The target is a bacterial site-specific integrase.

Target sequence: MSADELARLGNALAQLRIDDNPTMRASGAAITLLLLTGCRCREILTLQWQDVKGSRLLLRDSKTGPRTVWLGPVAREVIDSLPRRARIPWLFWNTQYHRPIRSLQYMWEAVRERADLGKLRIHDLRHTFASHAAMNKETLPMIGRLLGHANHQSTARYAHLDDEHLLNAAQQVGNAVERLMGDPLNS

Starting binder sequence: YDNLTEEQKEDLLYEIDPYIEEYYDLEDNDKERAEELKNDGGFQALRRLHKKTLKYLKKKFEEDLQ

Folding the sequences together gives this model.
């Protein structure tokens, strides 16, 4: 995704994040978090507050098994901006129906159209995240760790990468992506 | 289908989305298998249902945006 495309996406998401409808704000935050973490849609939509541990997300039902996702400060601010209710365990939920948001696809198609992104798939947001990690000279094993790739030999060789390095890598990628989007959290 | 509520249609997307994600993974990693899946009659029917449901829910989403 080009810098201009990211700027248009950032603007469209920022407009969603200030919508009067809380479900629209949640949708914008969810798509923003996808871009900042490289997670799959279902991984984000199934998040509960108990899964948020400081600068980490504990993904219990990931396709490749349980994994940890590291949050940069921008991604953490997205999560911190979310409304929290005592009886609602989900990060991303429909306030009108009091149920978890079950799909981002139709919301993505609306956002994609507003941002003039052509036929860009919501799945391509993972590639955007990985692309910026590569541009910041992160190694292929580090990119695999950030995306939650399991059980390949290069991951085993780097099993000693500490949490601080993973947090710093996530931070650098998140900051780069946010800068290109025009800083949607502070508008 | 026309009798399904907006919520039931969203639940339908929830059930279909993993198959679409698998297709996206194949497009990225194994184009030959992706083409085989793309030409599968059952998957084509699933994609048509997915697309129809997305169009409906996207329209409802956009109406709420004004």
């Amino acid at each position: 995704m080009s810098a201009d495309e990211l700027a248009r996406l950032g603007n469209a998401l920022a407009q969603l994040r200030i919508d009067d409808n809380p479900t629209m704000r949640a949708s914008g935050a969810a798509i923003t978090l996808l871009l900042l973490t490289g997670c799959r849609c279902r991984e984000i939509l199934t998040l509960q507050w108990q899964d948020v541990k400081g600068s980490r997300l504990l993904l219990r039902d990931s396709k490749t098994g349980p994994r940890t996702v590291w949050l940069g400060p921008v991604a953490r601010e997205v999560i911190d901006s979310l409304p929290r209710r005592a009886r609602i365990p989900w990060l991303f939920w429909n306030t009108q129906y009091h149920r978890p948001i079950r799909s981002l696809q139709y919301m993505w198609e609306a956002v994609r159209e507003r941002a003039d992104l052509g036929k860009l798939r919501i799945h391509d947001l993972r590639h955007t995240f990985a692309s910026h990690a590569a541009m910041n000279k992160e190694t292929l094993p580090m990119i695999g760790r950030l995306l939650g790739h399991a059980n390949h030999q290069s991951t085993a060789r780097y099993a000693h990468l500490d949490d601080e390095h993973l947090l710093n890598a996530a931070q650098q990628v998140g900051n780069a992506v946010e800068r290109l989007m025009g800083d949607p959290l502070n508008s | 289908y026309d009798n399904l509520t907006e919520e039931q249609k969203e639940d339908l997307l929830y059930e279909i989305d993993p198959y679409i994600e698998e297709y996206y993974d194949l497009e990225d990693n194994d184009k030959e298998r992706a083409e085989e899946l793309k030409n599968d009659g059952g998957f084509q029917a699933l994609r048509r249902l997915h697309k129809k449901t997305l169009k409906y829910l996207k329209k409802k989403f956009e109406e709420d945006l004004q």

All structures and changes in binding described here are computational predictions, not measurements.

## Mutant 1

Problem: How does L57A, in binder helix 3, compare with the starting design?

Solution: It ranks far worse. L57 rests against target Y106, and with alanine the model cannot place the binder reliably. The starting design may depend on that hydrophobic contact.

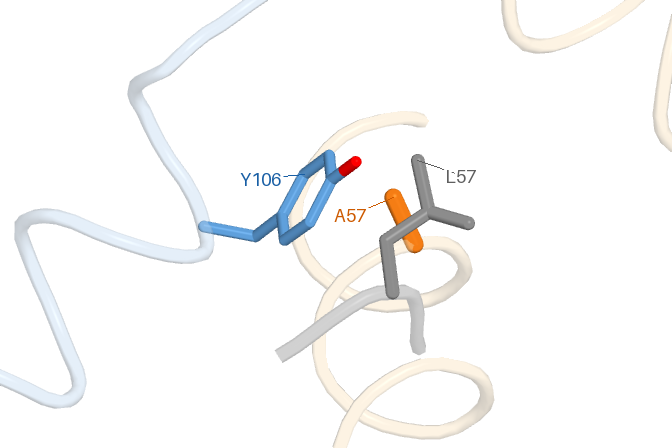
L57A beside target Y106, with the old side chain gray, the new one orange and target residues blue. The close-ups each come from a single predicted structure, whose polar contacts are dashed; the text follows the consensus of the predictions, so the two can differ.

## Mutant 2

Problem: What happens with E6F in helix 1 plus L54A and K58L in helix 3?

Solution: The mutant ranks better and becomes the current lead. Binder E6 only grazes target Y97, whereas F6 lies against both Y97 and Y106. A54 keeps the leucine's contacts with target Q105 and Y106. L58 still meets target E109 and A110 but gives up the lysine's salt bridge to E113. The new aromatic contact plausibly helps, though this mutant cannot separate the three effects.

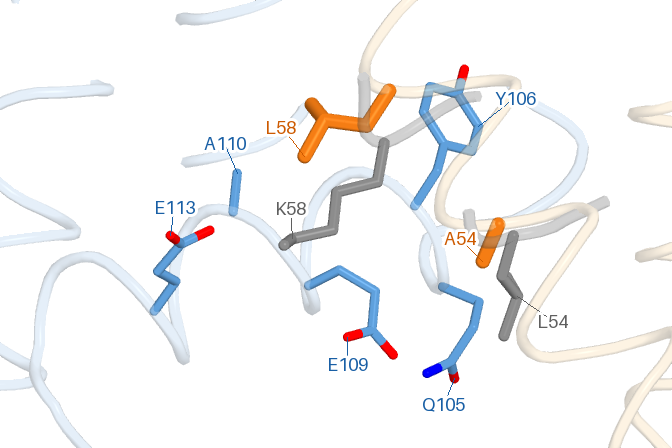
K58L and L54A with target Q105, Y106, E109, A110 and E113.

## Mutant 3

Problem: What does E10P, within helix 1, do to the current lead?

Solution: Predicted binding is far weaker, with no dependable placement of the binder. E10 forms a salt bridge with target R99 and hydrogen bonds to Y106 and the R102 backbone. Proline can make none of these and probably distorts the helix too.

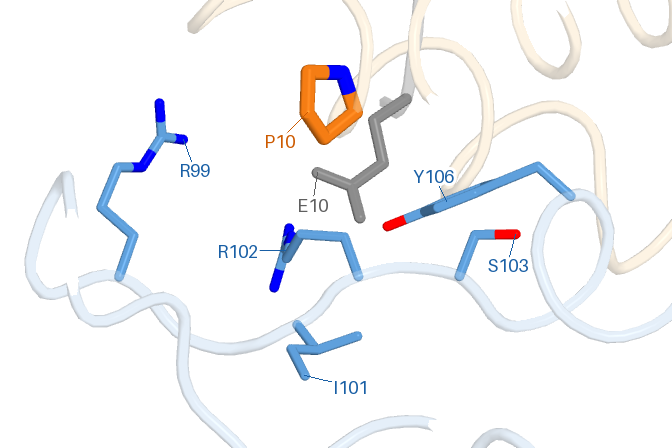
E10P with target R99, I101, R102, S103 and Y106.

## Mutant 4

Problem: How does the charge reversal E21R in helix 1 fare?

Solution: It ranks far lower, and the model settles on no convincing complex. Binder E21 pairs with target R40, so arginine likely brings both repulsion and crowding.

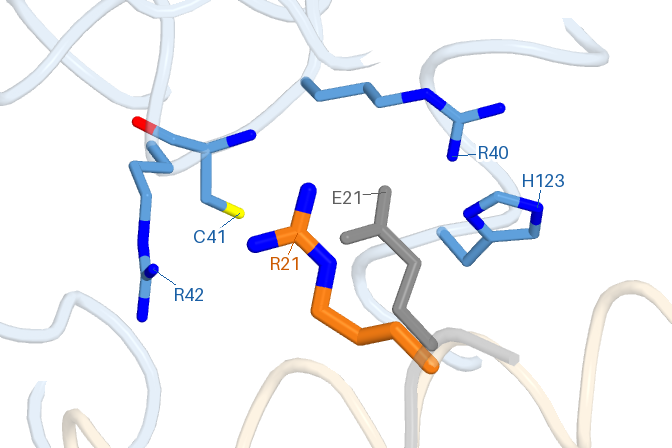
E21R laid onto the current lead's pose, with target R40, C41, R42 and H123.

## Mutant 5

Problem: What follows from shortening an acid in helix 1 with E7D?

Solution: The modelled interface deteriorates. E7 touches target R99, while D7 adds a salt bridge to it and a contact with Y97. Elsewhere, binder F61 leaves target Q96 and binder D64 loses its hydrogen bond to Y97. Those losses may outweigh the gains, but the contacts give no clear explanation.

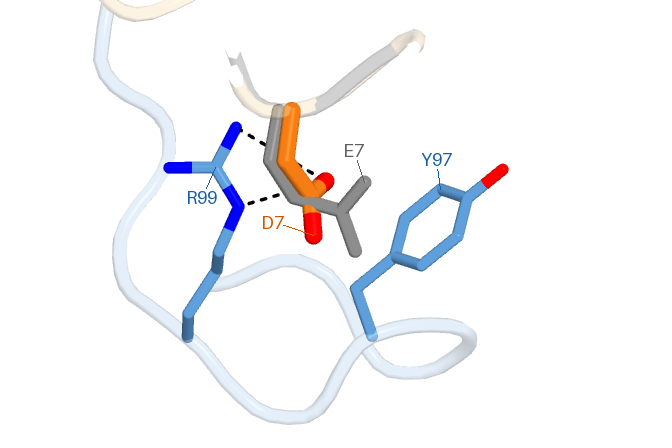
E7D with target Y97 and R99.

## Mutant 6

Problem: How does Y14E, in helix 1, compare with the current lead?

Solution: It is expected to be a weaker binder. Y14 lies against target R42 and R102, with a backbone hydrogen bond linking it to R42. E14 gains a salt bridge to R102 but loses R42. A broad ring spanning both arginines seems worth more than the charge pair.

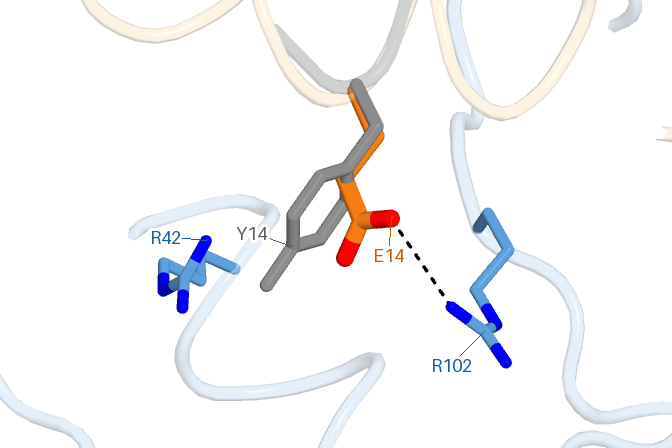
Y14E with target R42 and R102.

## Mutant 7

Problem: What is the effect of F6N in helix 1?

Solution: The mutant ranks worse. F6 reaches target Y97 and Y106, whereas the small, polar asparagine only brushes Y97. Binder F61 and D64 also lose links to target Q96 and Y97, respectively. This suggests that the ring contributes to the gain in mutant 2.

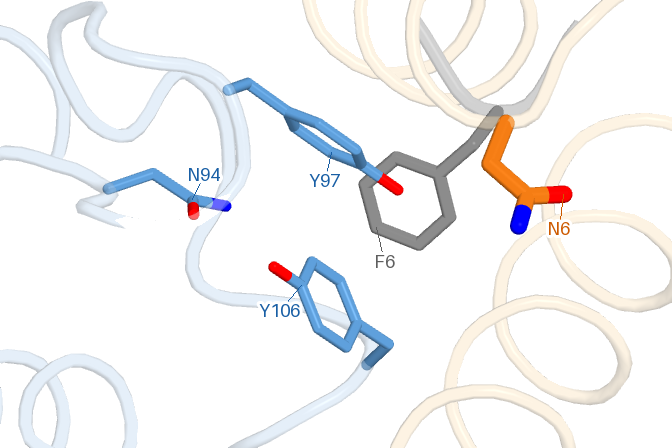
F6N with target N94, Y97 and Y106.

## Mutant 8

Problem: How does F6M fare together with H50F and K60E in helix 3?

Solution: The combination ranks far lower and yields no trustworthy binding arrangement. In the current lead, F6 meets target Y97 and Y106, H50 touches target Q105, and K60 just skims Y97. Losing the ring at position 6 may matter, but no single mutation can be blamed.

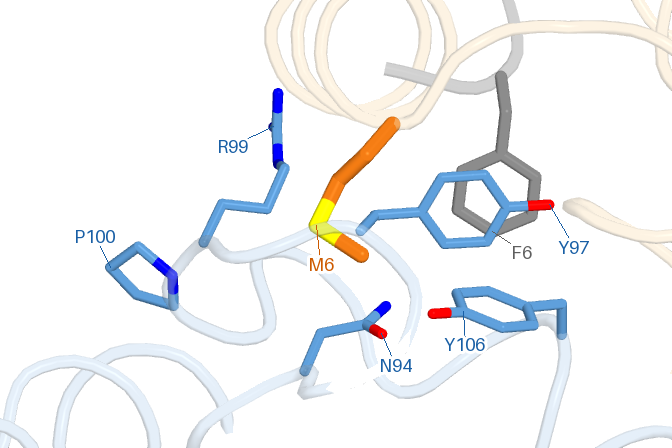
F6M laid onto the current lead's pose, with target N94, Y97, R99, P100 and Y106.

## Mutant 9

Problem: What about F6E and D25G in helix 1, combined with H50Q?

Solution: This mutant is predicted to bind far more weakly, and its position on the target is uncertain. It removes the F6 ring, alters the residue touching target Q105, and gives up D25's salt bridges to target R40 and K63 and hydrogen bond to H123. Glycine may also loosen the helix. Any of these could contribute.

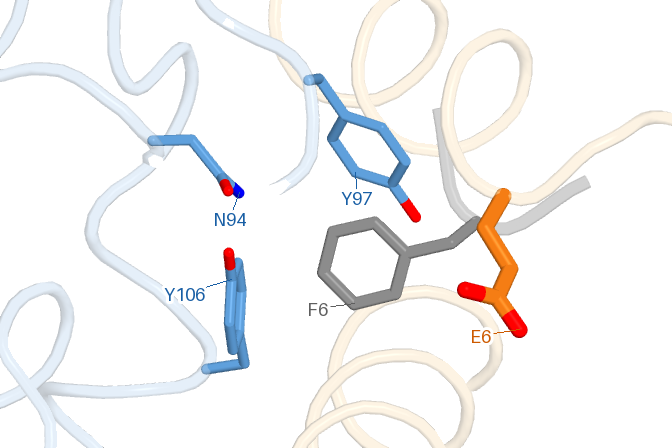
F6E with target N94, Y97 and Y106.

## Mutant 10

Problem: How does an aromatic side chain fare at position 21, in E21Y?

Solution: It ranks far worse, with no reliable complex emerging. Tyrosine cannot replace E21's salt bridge to target R40. Since it is uncharged, repulsion cannot be the cause here, and bulk is a plausible culprit.

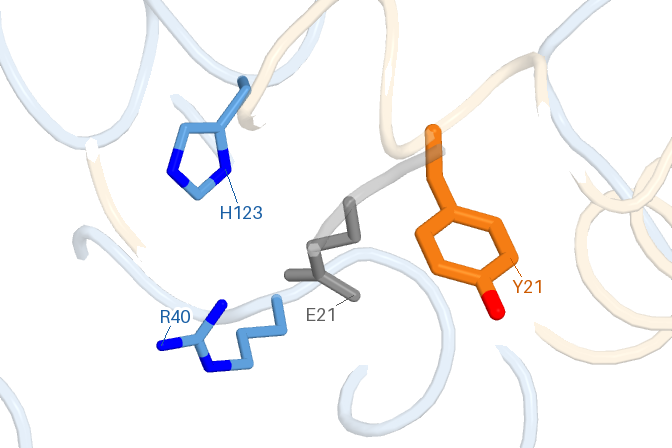
E21Y laid onto the current lead's pose, with target R40 and H123.

## Mutant 11

Problem: What does L57A do when made in the current lead?

Solution: The modelled interface improves, and this becomes the current lead. A57 still touches target Y106. Binder L13 gains contact with Y106, and binder E7 gains contact with Y97 and a backbone hydrogen bond with R99, while some helix 3 contacts disappear. The contrast with mutant 1 shows that context matters: with F6, A54 and L58 present, a smaller residue may let the helices settle differently around Y106.

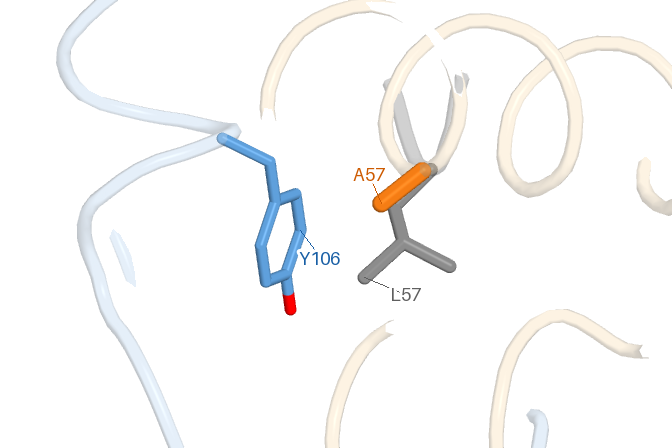
L57A beside target Y106.

## Mutant 12

Problem: How does E21K compare with the current lead?

Solution: A far weaker binder is expected, and the model finds no credible placement. Like arginine, lysine puts a long, positive side chain where E21 pairs with target R40, probably causing repulsion and a poor fit.

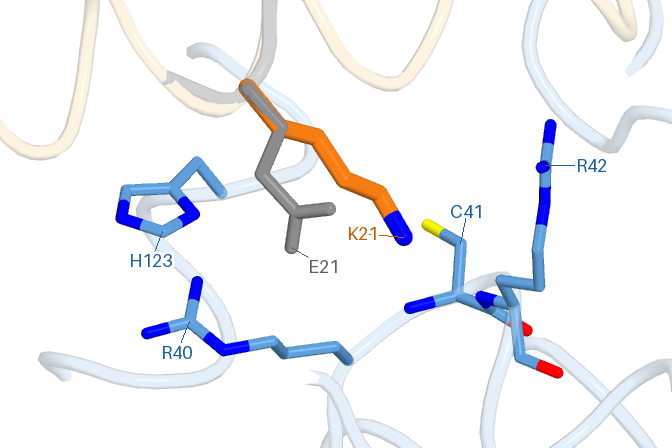
E21K laid onto the current lead's pose, with target R40, C41, R42 and H123.

## Mutant 13

Problem: What happens with the shorter acid in E21D?

Solution: The ranking is about the same, so E21 stays. D21 loses the salt bridge to target R40 and only grazes H123. The bridge therefore seems dispensable, and arginine, tyrosine and lysine more likely suffer from the bulk or positive charge they add.

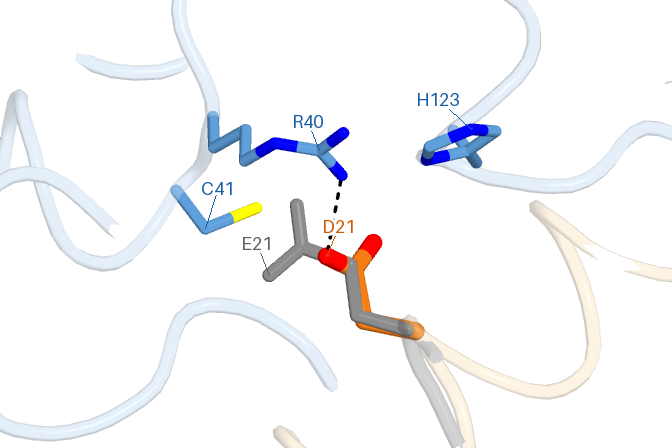
E21D with target R40, C41 and H123.

## Mutant 14

Problem: What is the effect of an aliphatic residue at position 6, in F6I?

Solution: The modelled interface deteriorates sharply. I6 keeps the contact with target Y97 but misses Y106, and binder E10 loses its hydrogen bonds to the backbone of target R102 and S103. Hydrophobicity alone appears insufficient without the ring's reach and shape.

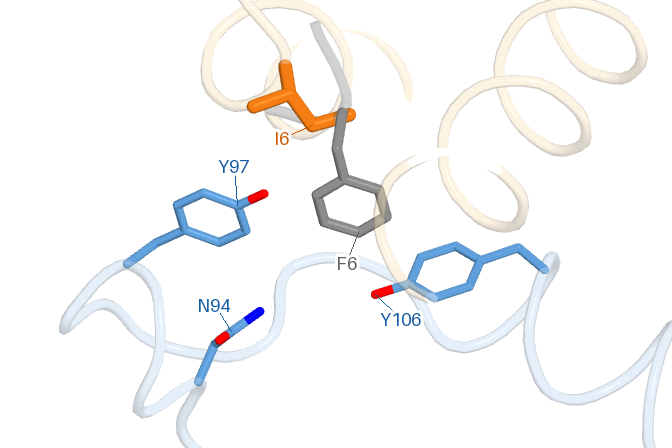
F6I with target N94, Y97 and Y106.

## Mutant 15

Problem: How does lengthening an acid in helix 1 with D25E turn out?

Solution: Predicted binding is essentially unchanged, and D25 stays. E25 keeps the salt bridge to target R40 and touches H123 rather than hydrogen bonding to it. Binder E21 switches from R40 to H123, and binder D28 also bonds to H123. These acids appear able to trade partners at little cost.

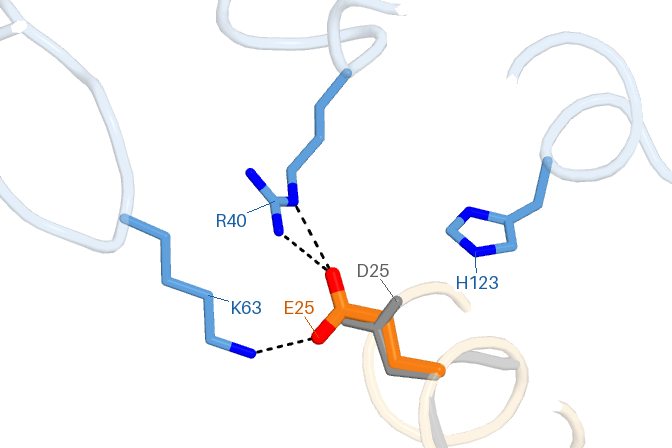
D25E with target R40, K63 and H123.

## Mutant 16

Problem: What does K9Y, in helix 1, do?

Solution: It ranks higher and becomes the current lead. Neither side chain makes lasting contact with the target. Binder F61 gains contact with target Y106 but loses a backbone hydrogen bond with Q96, and binder E10 loses its hydrogen bond to Y106. These shifts do not clearly explain the gain, which may be indirect.

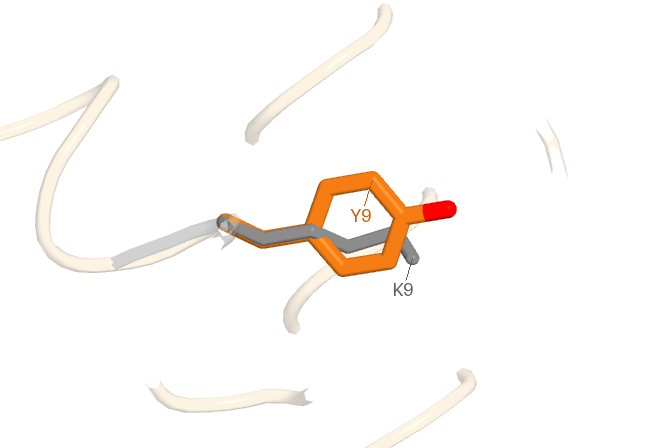
K9Y, with no target residue close enough to be drawn.

## Mutant 17

Problem: How does K38A, in helix 2, fare?

Solution: It ranks about level with the current lead and is not kept. Neither lysine nor alanine engages the target, which probably explains the indifference.

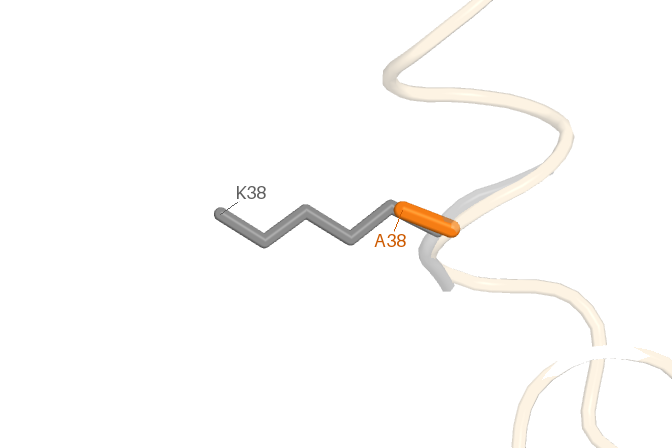
K38A, with no target residue near enough to show.

## Mutant 18

Problem: What comes of K31P in helix 2 with R47M and D64E in helix 3?

Solution: The ranking hardly moves, and none is carried forward. Binder positions 31 and 47 stay clear of the target. E64 retains D64's hydrogen bond to target Y97 and adds a backbone hydrogen bond with Q96, while binder D28 loses its salt bridge to target R121. Gains and losses may cancel.

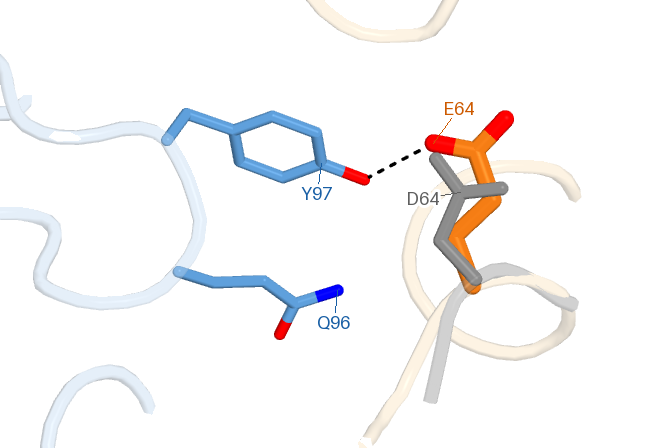
D64E with target Q96 and Y97.

## What this target wants

The best design is mutant 16, which carries E6F, K9Y, L54A, L57A and K58L and ranks far better than the start, with a confidently predicted interface.

Final binder sequence: YDNLTFEQYEDLLYEIDPYIEEYYDLEDNDKERAEELKNDGGFQALRRLHKKTAKYALKKFEEDLQ

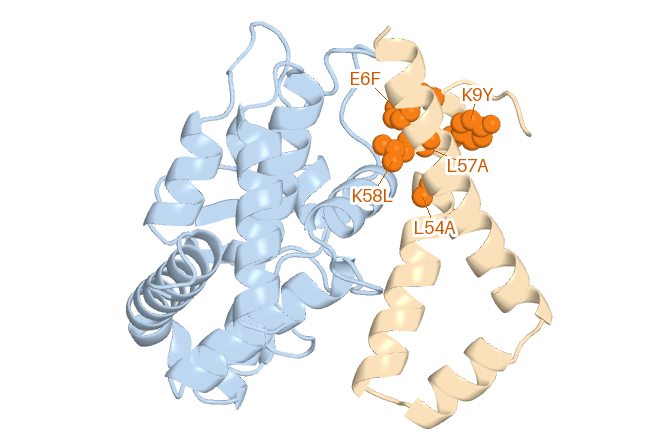
The final complex, with the target pale blue, the binder pale orange and side chains that differ from the start as orange spheres.

The predictions favor acidic and aromatic residues along binder helix 1, facing the target's basic patches and exposed tyrosines. Phenylalanine suits position 6, spanning target Y97 and Y106, and tyrosine suits position 14, spanning R42 and R102. Near target R99, glutamate is preferred to aspartate at 7 and to proline at 10. Either acid serves at 21 and 25, near target R40 and H123. Binder D11, E27 and D28 also pair with target arginines, though they are never varied.

On helix 3, the favored set is alanine at 54 and 57 and leucine at 58, against target Q105, Y106 and A110, beside the broadly engaged but unvaried F61. Alanine at 57 helps only once the mutations of mutant 2 are present. Tyrosine at 9 is favored without steady target contact.

The predictions argue against removing the rings at 6 and 14, placing proline at 10, or putting bulky or positive side chains at 21. They also caution that a new salt bridge, as at 7 or 14, need not make a better design.